Side-chain swaps in a minibinder against an anti-sigma factor antagonist

The target was an anti-sigma factor antagonist from Geodermatophilaceae.

Target sequence: MTASSLDCVQAEPVFTGVVPTPSALVTLAVAGSASHPQLTVTGEVDCSSAPEVRAVLDQLVDAAPTEVVVDLTCVTFLDSAGLSSLAAAHRRALAAGGRLRVLAATRAVIRPLQITGLWDLLDGQQVDTLAC

Starting binder sequence: SARVAYYKLFTEIMLDNGAKNGFDLREVVQDLYDFIDASTVKTDEDRKILKAYILEYYRELIKRIRANN

Modelled complex:
Amino acid sequence: MTASSLDCVQAEPVFTGVVPTPSALVTLAVAGSASHPQLTVTGEVDCSSAPEVRAVLDQLVDAAPTEVVVDLTCVTFLDSAGLSSLAAAHRRALAAGGRLRVLAATRAVIRPLQITGLWDLLDGQQVDTLAC
Amino acid sequence: SARVAYYKLFTEIMLDNGAKNGFDLREVVQDLYDFIDASTVKTDEDRKILKAYILEYYRELIKRIRANN
């Protein structure tokens, strides 16, 4: 029974896929499991594209994940709409018993997060960009 | 344009939070300049407008800080 239970947990579905976006400014990809999803964002997050990012984050948070990793390592621009979308999704994740965490690689992303206080709030991790 | 207006708001947020959180505002201005140069703002004229706004907002923010001290 115990070994079967661990095997069942390890059999949790893992998804990888690109989420269609009307805006050409971003590409969104979801990977991982329902309990530990990762959203990879590529391109520019501004007032025109942030709603698309927020909608995907809301969908992931609706499954009550333990942790959502938001991978911003290929993001070249992050404005106040992007910052607001991250903060709001994090608050919803906390209310559901989980959290968001962010990965970033560039000053264009890290500095706005640091200056607004979101870097620490979202447990930001700086990583190298290898495949944009 | 709406995109220029949005980047002006972003400038205000960055400088206001920079001041509130104790950042060197001259460095924040440089960050904003670098940000504009890296952005998809399409024309040199819009970049000039945004850079001028950054400097103007910084100067007004410094005046407000001095007036409140």

None of these binders was made or assayed, so every structure and every effect on binding is a prediction.

The first variant carried F23L, a swap that was expected to hurt binding. In the starting design, F23 reached from the loop after the binder's first helix to lie against R111, Q114 and I115 of the target. With leucine there, the binder could not be placed reliably. Leucine is hydrophobic too, but it probably could not cover this helical surface as a broad, flat ring did. The starting design remained the parent.

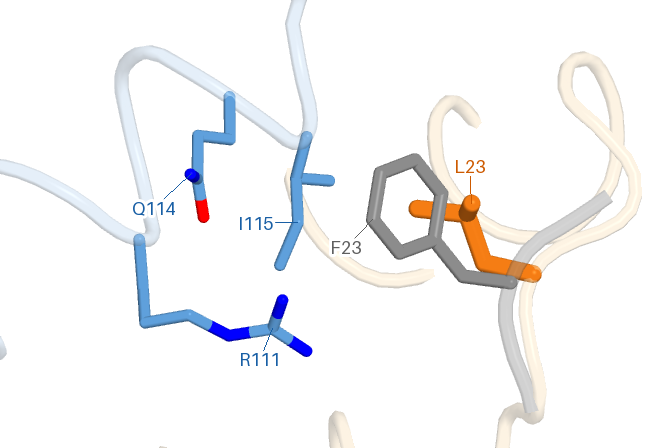
F23L laid onto the parent's pose near target R111, Q114 and I115, with the old side chain gray, the new one orange and target residues blue. These views use one predicted model apiece and draw its polar contacts as dashes; the text goes by what most predictions agree on, which may be fewer bonds.

Next came Y6K, in the first helix, which was expected to help. The tyrosine had rested against target C47 and D79 and hydrogen-bonded to the backbone of A81. Lysine instead formed a salt bridge with target D46, while binder R3 lost its own bridge to that residue. Elsewhere, binder F35 gained contact with target R107, and binder F10 and F23 lost contact with S80 and R111, respectively. A flexible, positive side chain may have suited these acidic loops better than a bulky ring. This variant became the parent.

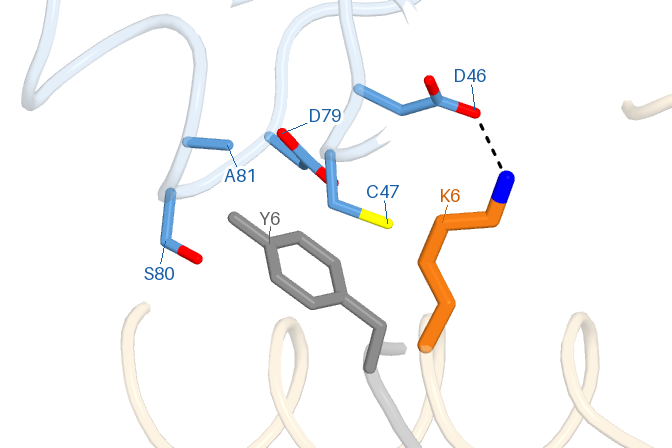
Y6K beside target D46, C47, D79, S80 and A81.

Together, Y7V, F23M and V28A were expected to hurt binding badly. Binder Y7, in the first helix, had leaned on target F77, while F23 and the second-helix residue V28 both met target I115. The variant had no dependable binding geometry. Removing two rings and shortening the valine plausibly stripped away hydrophobic cover, although no one swap could be blamed. The parent was kept.

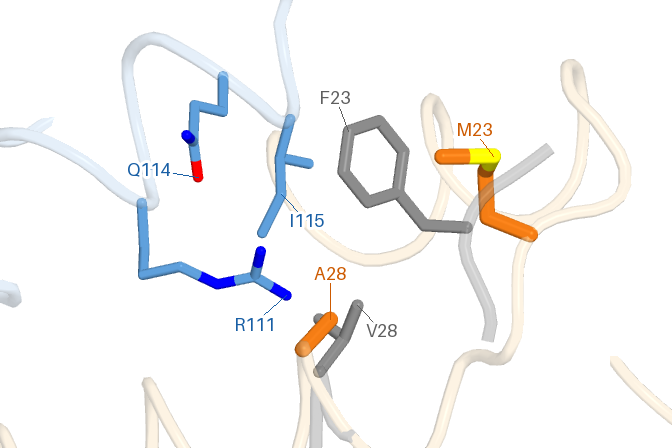
F23M and V28A laid onto the parent's pose near target R111, Q114 and I115.

For D31N, in the second helix, the expectation was a large loss of binding. Binder D31 had formed salt bridges with target R107 and R111, and without it the model could not settle on a complex. Asparagine is nearly the same size as aspartate but carries no charge, which suggested that the arginines needed a negative partner. The swap was dropped.

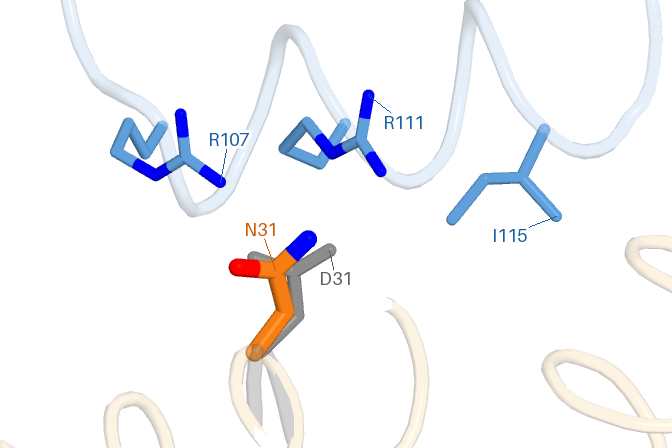
D31N laid onto the parent's pose near target R107, R111 and I115.

R26E, also in the second helix, was expected to leave binding about the same. Neither the arginine nor the glutamate made lasting contact with the target, which probably explained why reversing the charge mattered so little. The parent retained R26.

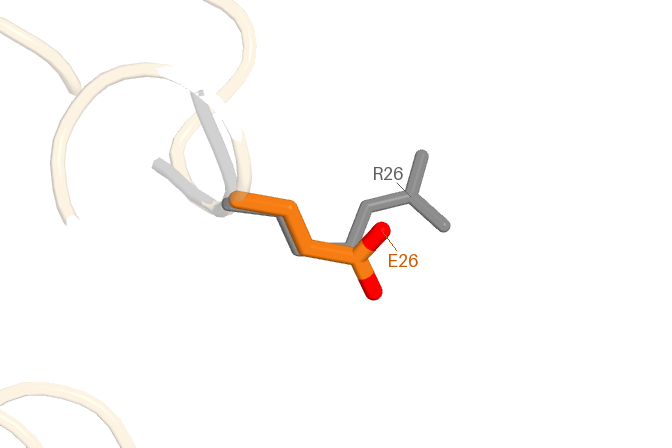
R26E, with no target residue close enough to be drawn.

The combination of K6M, D31Q and F35Y was expected to hurt severely. In the parent, K6 had paired with target D46, D31 had paired with R107 and R111, and F35, in the second helix, had nestled among target R107, A108, R111 and P112. The variant's placement was uncertain. It removed charges from both salt-bridging positions and added a hydroxyl to a closely surrounded ring, and any of these could have contributed. None was carried forward.

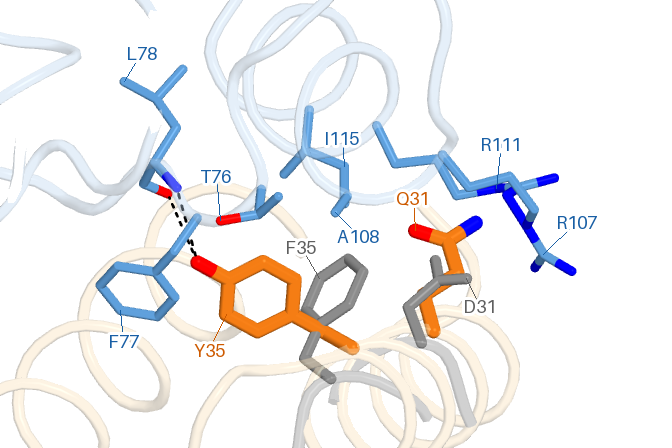
F35Y and D31Q near target T76, F77, L78, R107, A108, R111 and I115.

Swapping in F10L, M14R and V28K was expected to do great harm to binding. From the first helix, binder F10 had touched target F77, D79 and P112, and M14 had touched P112 and I115, the latter shared with V28. No trustworthy arrangement emerged for the variant. Two positive charges in a hydrophobic patch, close to the target's own arginines, seemed a likely liability, but their effect could not be separated from the loss of the ring. The parent stood.

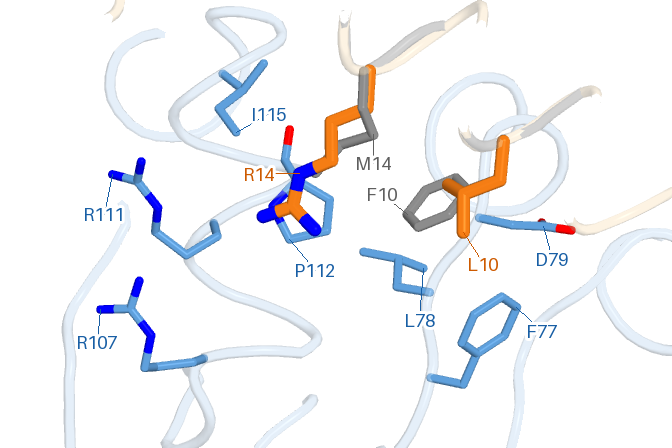
F10L and M14R laid onto the parent's pose near target F77, L78, D79, R107, R111, P112 and I115.

N21F, in the first helix, was expected to hurt considerably. Binder N21 had hydrogen-bonded to the backbone of target I115, near the end of a target helix, where carbonyl groups are often free to accept such bonds. A phenylalanine side chain cannot donate one and takes up more room, either of which might explain why the binder lost its well-defined position. Asparagine was retained.

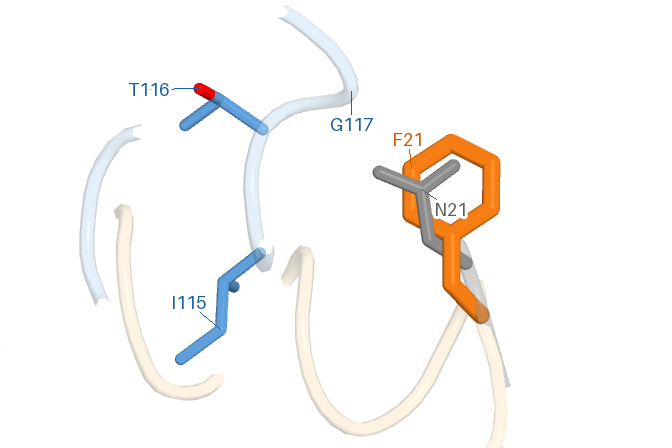
N21F beside target I115, T116 and G117.

With D31I, binding was expected to suffer greatly. Isoleucine could not reproduce the aspartate's salt bridges to target R107 and R111, and the modelled complex became unreliable. Hydrophobic bulk was apparently no substitute for charge, even with target I115 nearby. The parent was unchanged.

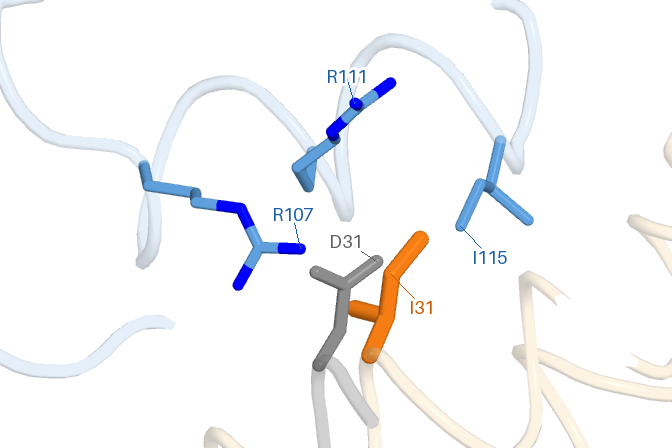
D31I beside target R107, R111 and I115.

D31Q, now on its own, was expected to hurt a great deal. Glutamine offered hydrogen bonds and a longer reach toward target R107 and R111, yet gave no convincing complex. This swap alone could therefore have accounted for the earlier result with K6M and F35Y. All three replacements for D31 lacked a negative charge, the simplest explanation for their shared outcome, and aspartate stayed.

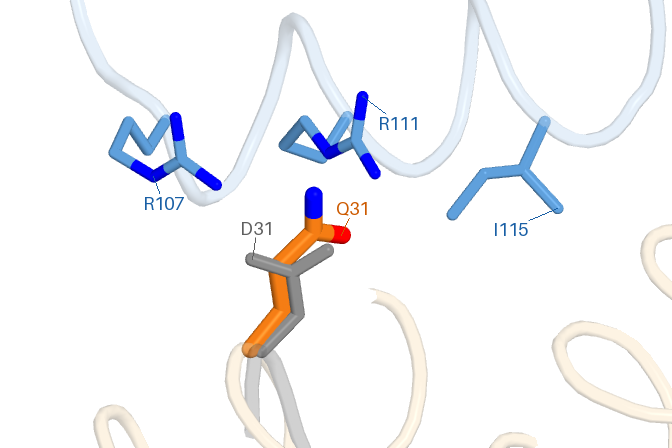
D31Q laid onto the parent's pose near target R107, R111 and I115.

The next variant, F10Y, was expected to hurt binding. Tyrosine preserved the phenylalanine's contacts with target F77 and P112, lost the one with D79, and hydrogen-bonded to the backbone of A108. Binder F35 meanwhile left target R107 and P112 for F77, while binder K6 gained a salt bridge with E44 and M14 reached R111. The longer side chain may have disturbed the surrounding fit by more than its hydrogen bond repaid. It was not adopted.

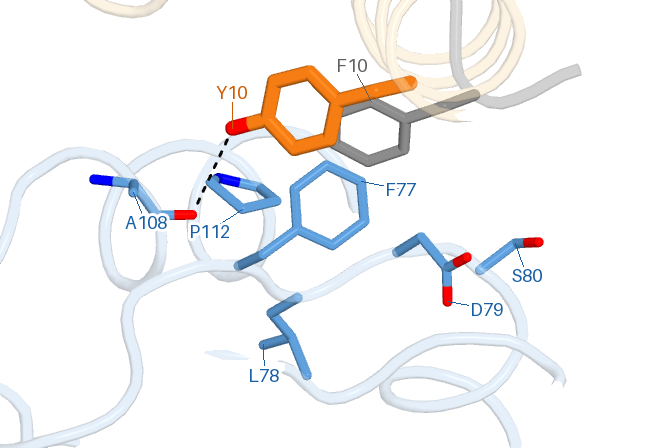
F10Y among target F77, L78, D79, S80, A108 and P112.

Pairing I13V with N21F was expected to hurt heavily. Binder I13, in the first helix, had touched target S80, and N21 had supplied the hydrogen bond to the I115 backbone. Once more the binder could not be positioned with any certainty. Since N21F had been very damaging alone, little could be learned about I13V except that it offered no rescue. Both were set aside.

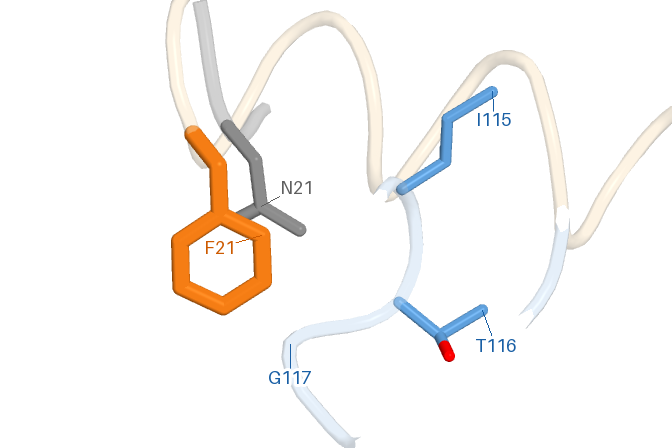
N21F, from the variant that also carried I13V, beside target I115, T116 and G117.

A steep decline in binding was expected from F10A, M14R and F23N. In the parent, these three hydrophobic binder residues had covered a stretch running from target F77 and D79 across P112 to Q114 and I115. Replacing them with a methyl group, a charge and a small amide left the complex poorly defined. Too little nonpolar surface probably remained, though the share of each swap was unknown. The parent was kept.

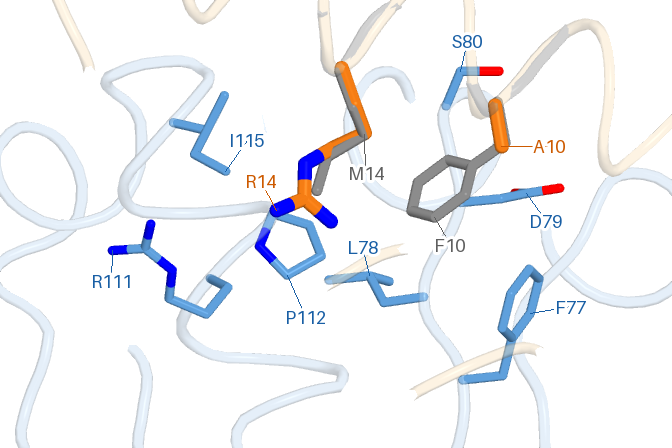
F10A and M14R laid onto the parent's pose near target F77, L78, D79, S80, R111, P112 and I115.

Y7F was expected to help. Both rings lay against target F77, so that contact alone did not explain the gain, although a ring without a hydroxyl may have better suited its nonpolar neighbor. Binder K6 moved from target D46 to C47, giving up its salt bridge, and binder R3 lost a bridge to E44. Those charge pairs thus appeared dispensable. This variant, carrying Y6K and Y7F, became the parent.

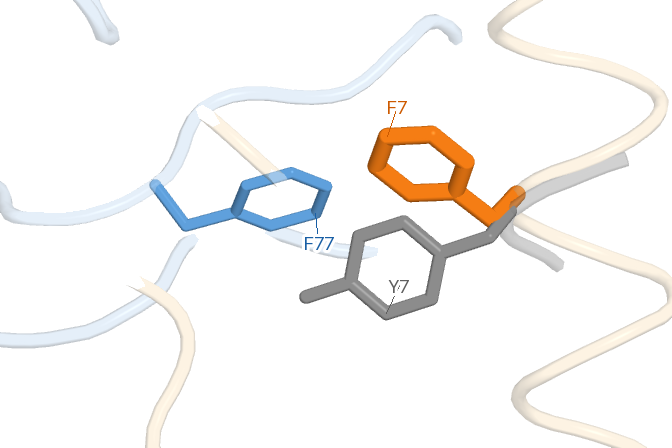
Y7F beside target F77.

Introduced together, K6S and T40K were expected to help greatly. Serine kept the lysine's contact with target C47 and added a hydrogen bond to D79. In the loop after the binder's second helix, T40 had only grazed target E44, whereas K40 made a backbone hydrogen bond with it. Both polar links may have steadied the binder against the target's loops, but neither swap was tried alone. Both passed into the new parent.

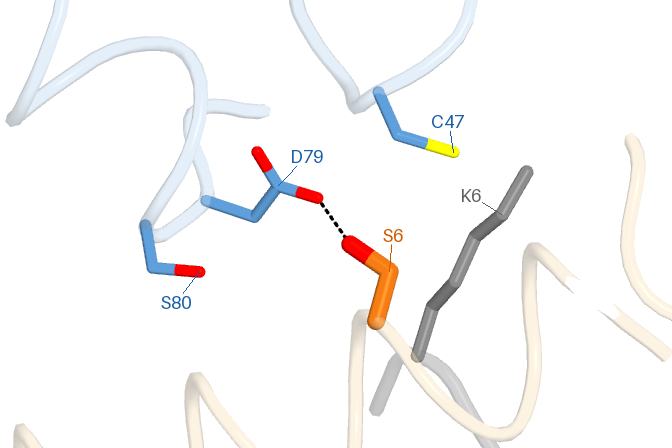
K6S beside target C47, D79 and S80.

The set of R3H, F10H and F35S was expected to help binding. Binder R3, in the first helix, had been paired with target D46, while histidine only brushed D46 and C47. H10 kept the phenylalanine's contacts with target D79 and S80, lost L83 and P112, and hydrogen-bonded to the S80 backbone. S35 still touched target F77 but no longer reached R107, A108 or P112. Elsewhere, binder E27 gained a salt bridge with target R111, and S6 lost its bond to D79. The new polar links may have outweighed the lost hydrophobic contact, with the compact histidine fitting where tyrosine had not, but the credit could not be divided. All three swaps were kept.

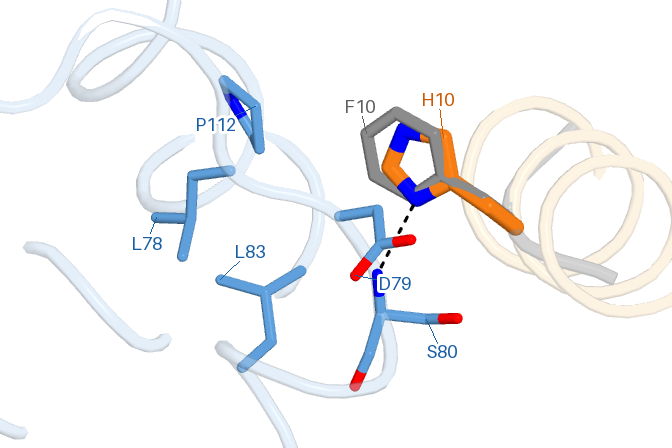
F10H among target L78, D79, S80, L83 and P112.

That variant was the best overall. It differed from the start by R3H, Y6S, Y7F, F10H, F35S and T40K, had a confidently modelled interface, and was predicted to bind far better.

Final binder sequence: SAHVASFKLHTEIMLDNGAKNGFDLREVVQDLYDSIDASKVKTDEDRKILKAYILEYYRELIKRIRANN

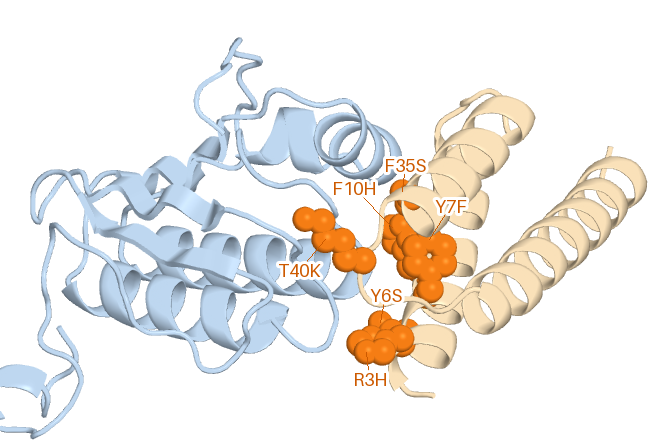
The final complex, with the target pale blue, the binder pale orange and the side chains that differ from the start shown as orange spheres.

On this target, the predictions favored a hydrophobic cluster around I115 and P112, supplied by binder M14, F23 and V28, with the ring at 23 preferred to leucine. Around it, they favored a negative charge at binder position 31, facing target R107 and R111, and a hydrogen-bond donor at 21 for the I115 backbone. Binder N17 and E27 also bordered this patch in the final design but were never varied.

Toward the target's loops, the predictions preferred phenylalanine at binder position 7 against F77. Serine at 6 near C47, lysine at 40 near E44, histidines at 3 and 10, and serine at 35 were favored only as parts of combinations. The predictions argued against neutralizing D31, putting phenylalanine at 21 or tyrosine at 10, and making combined swaps that shrank the hydrophobic cluster or put positive charge into it.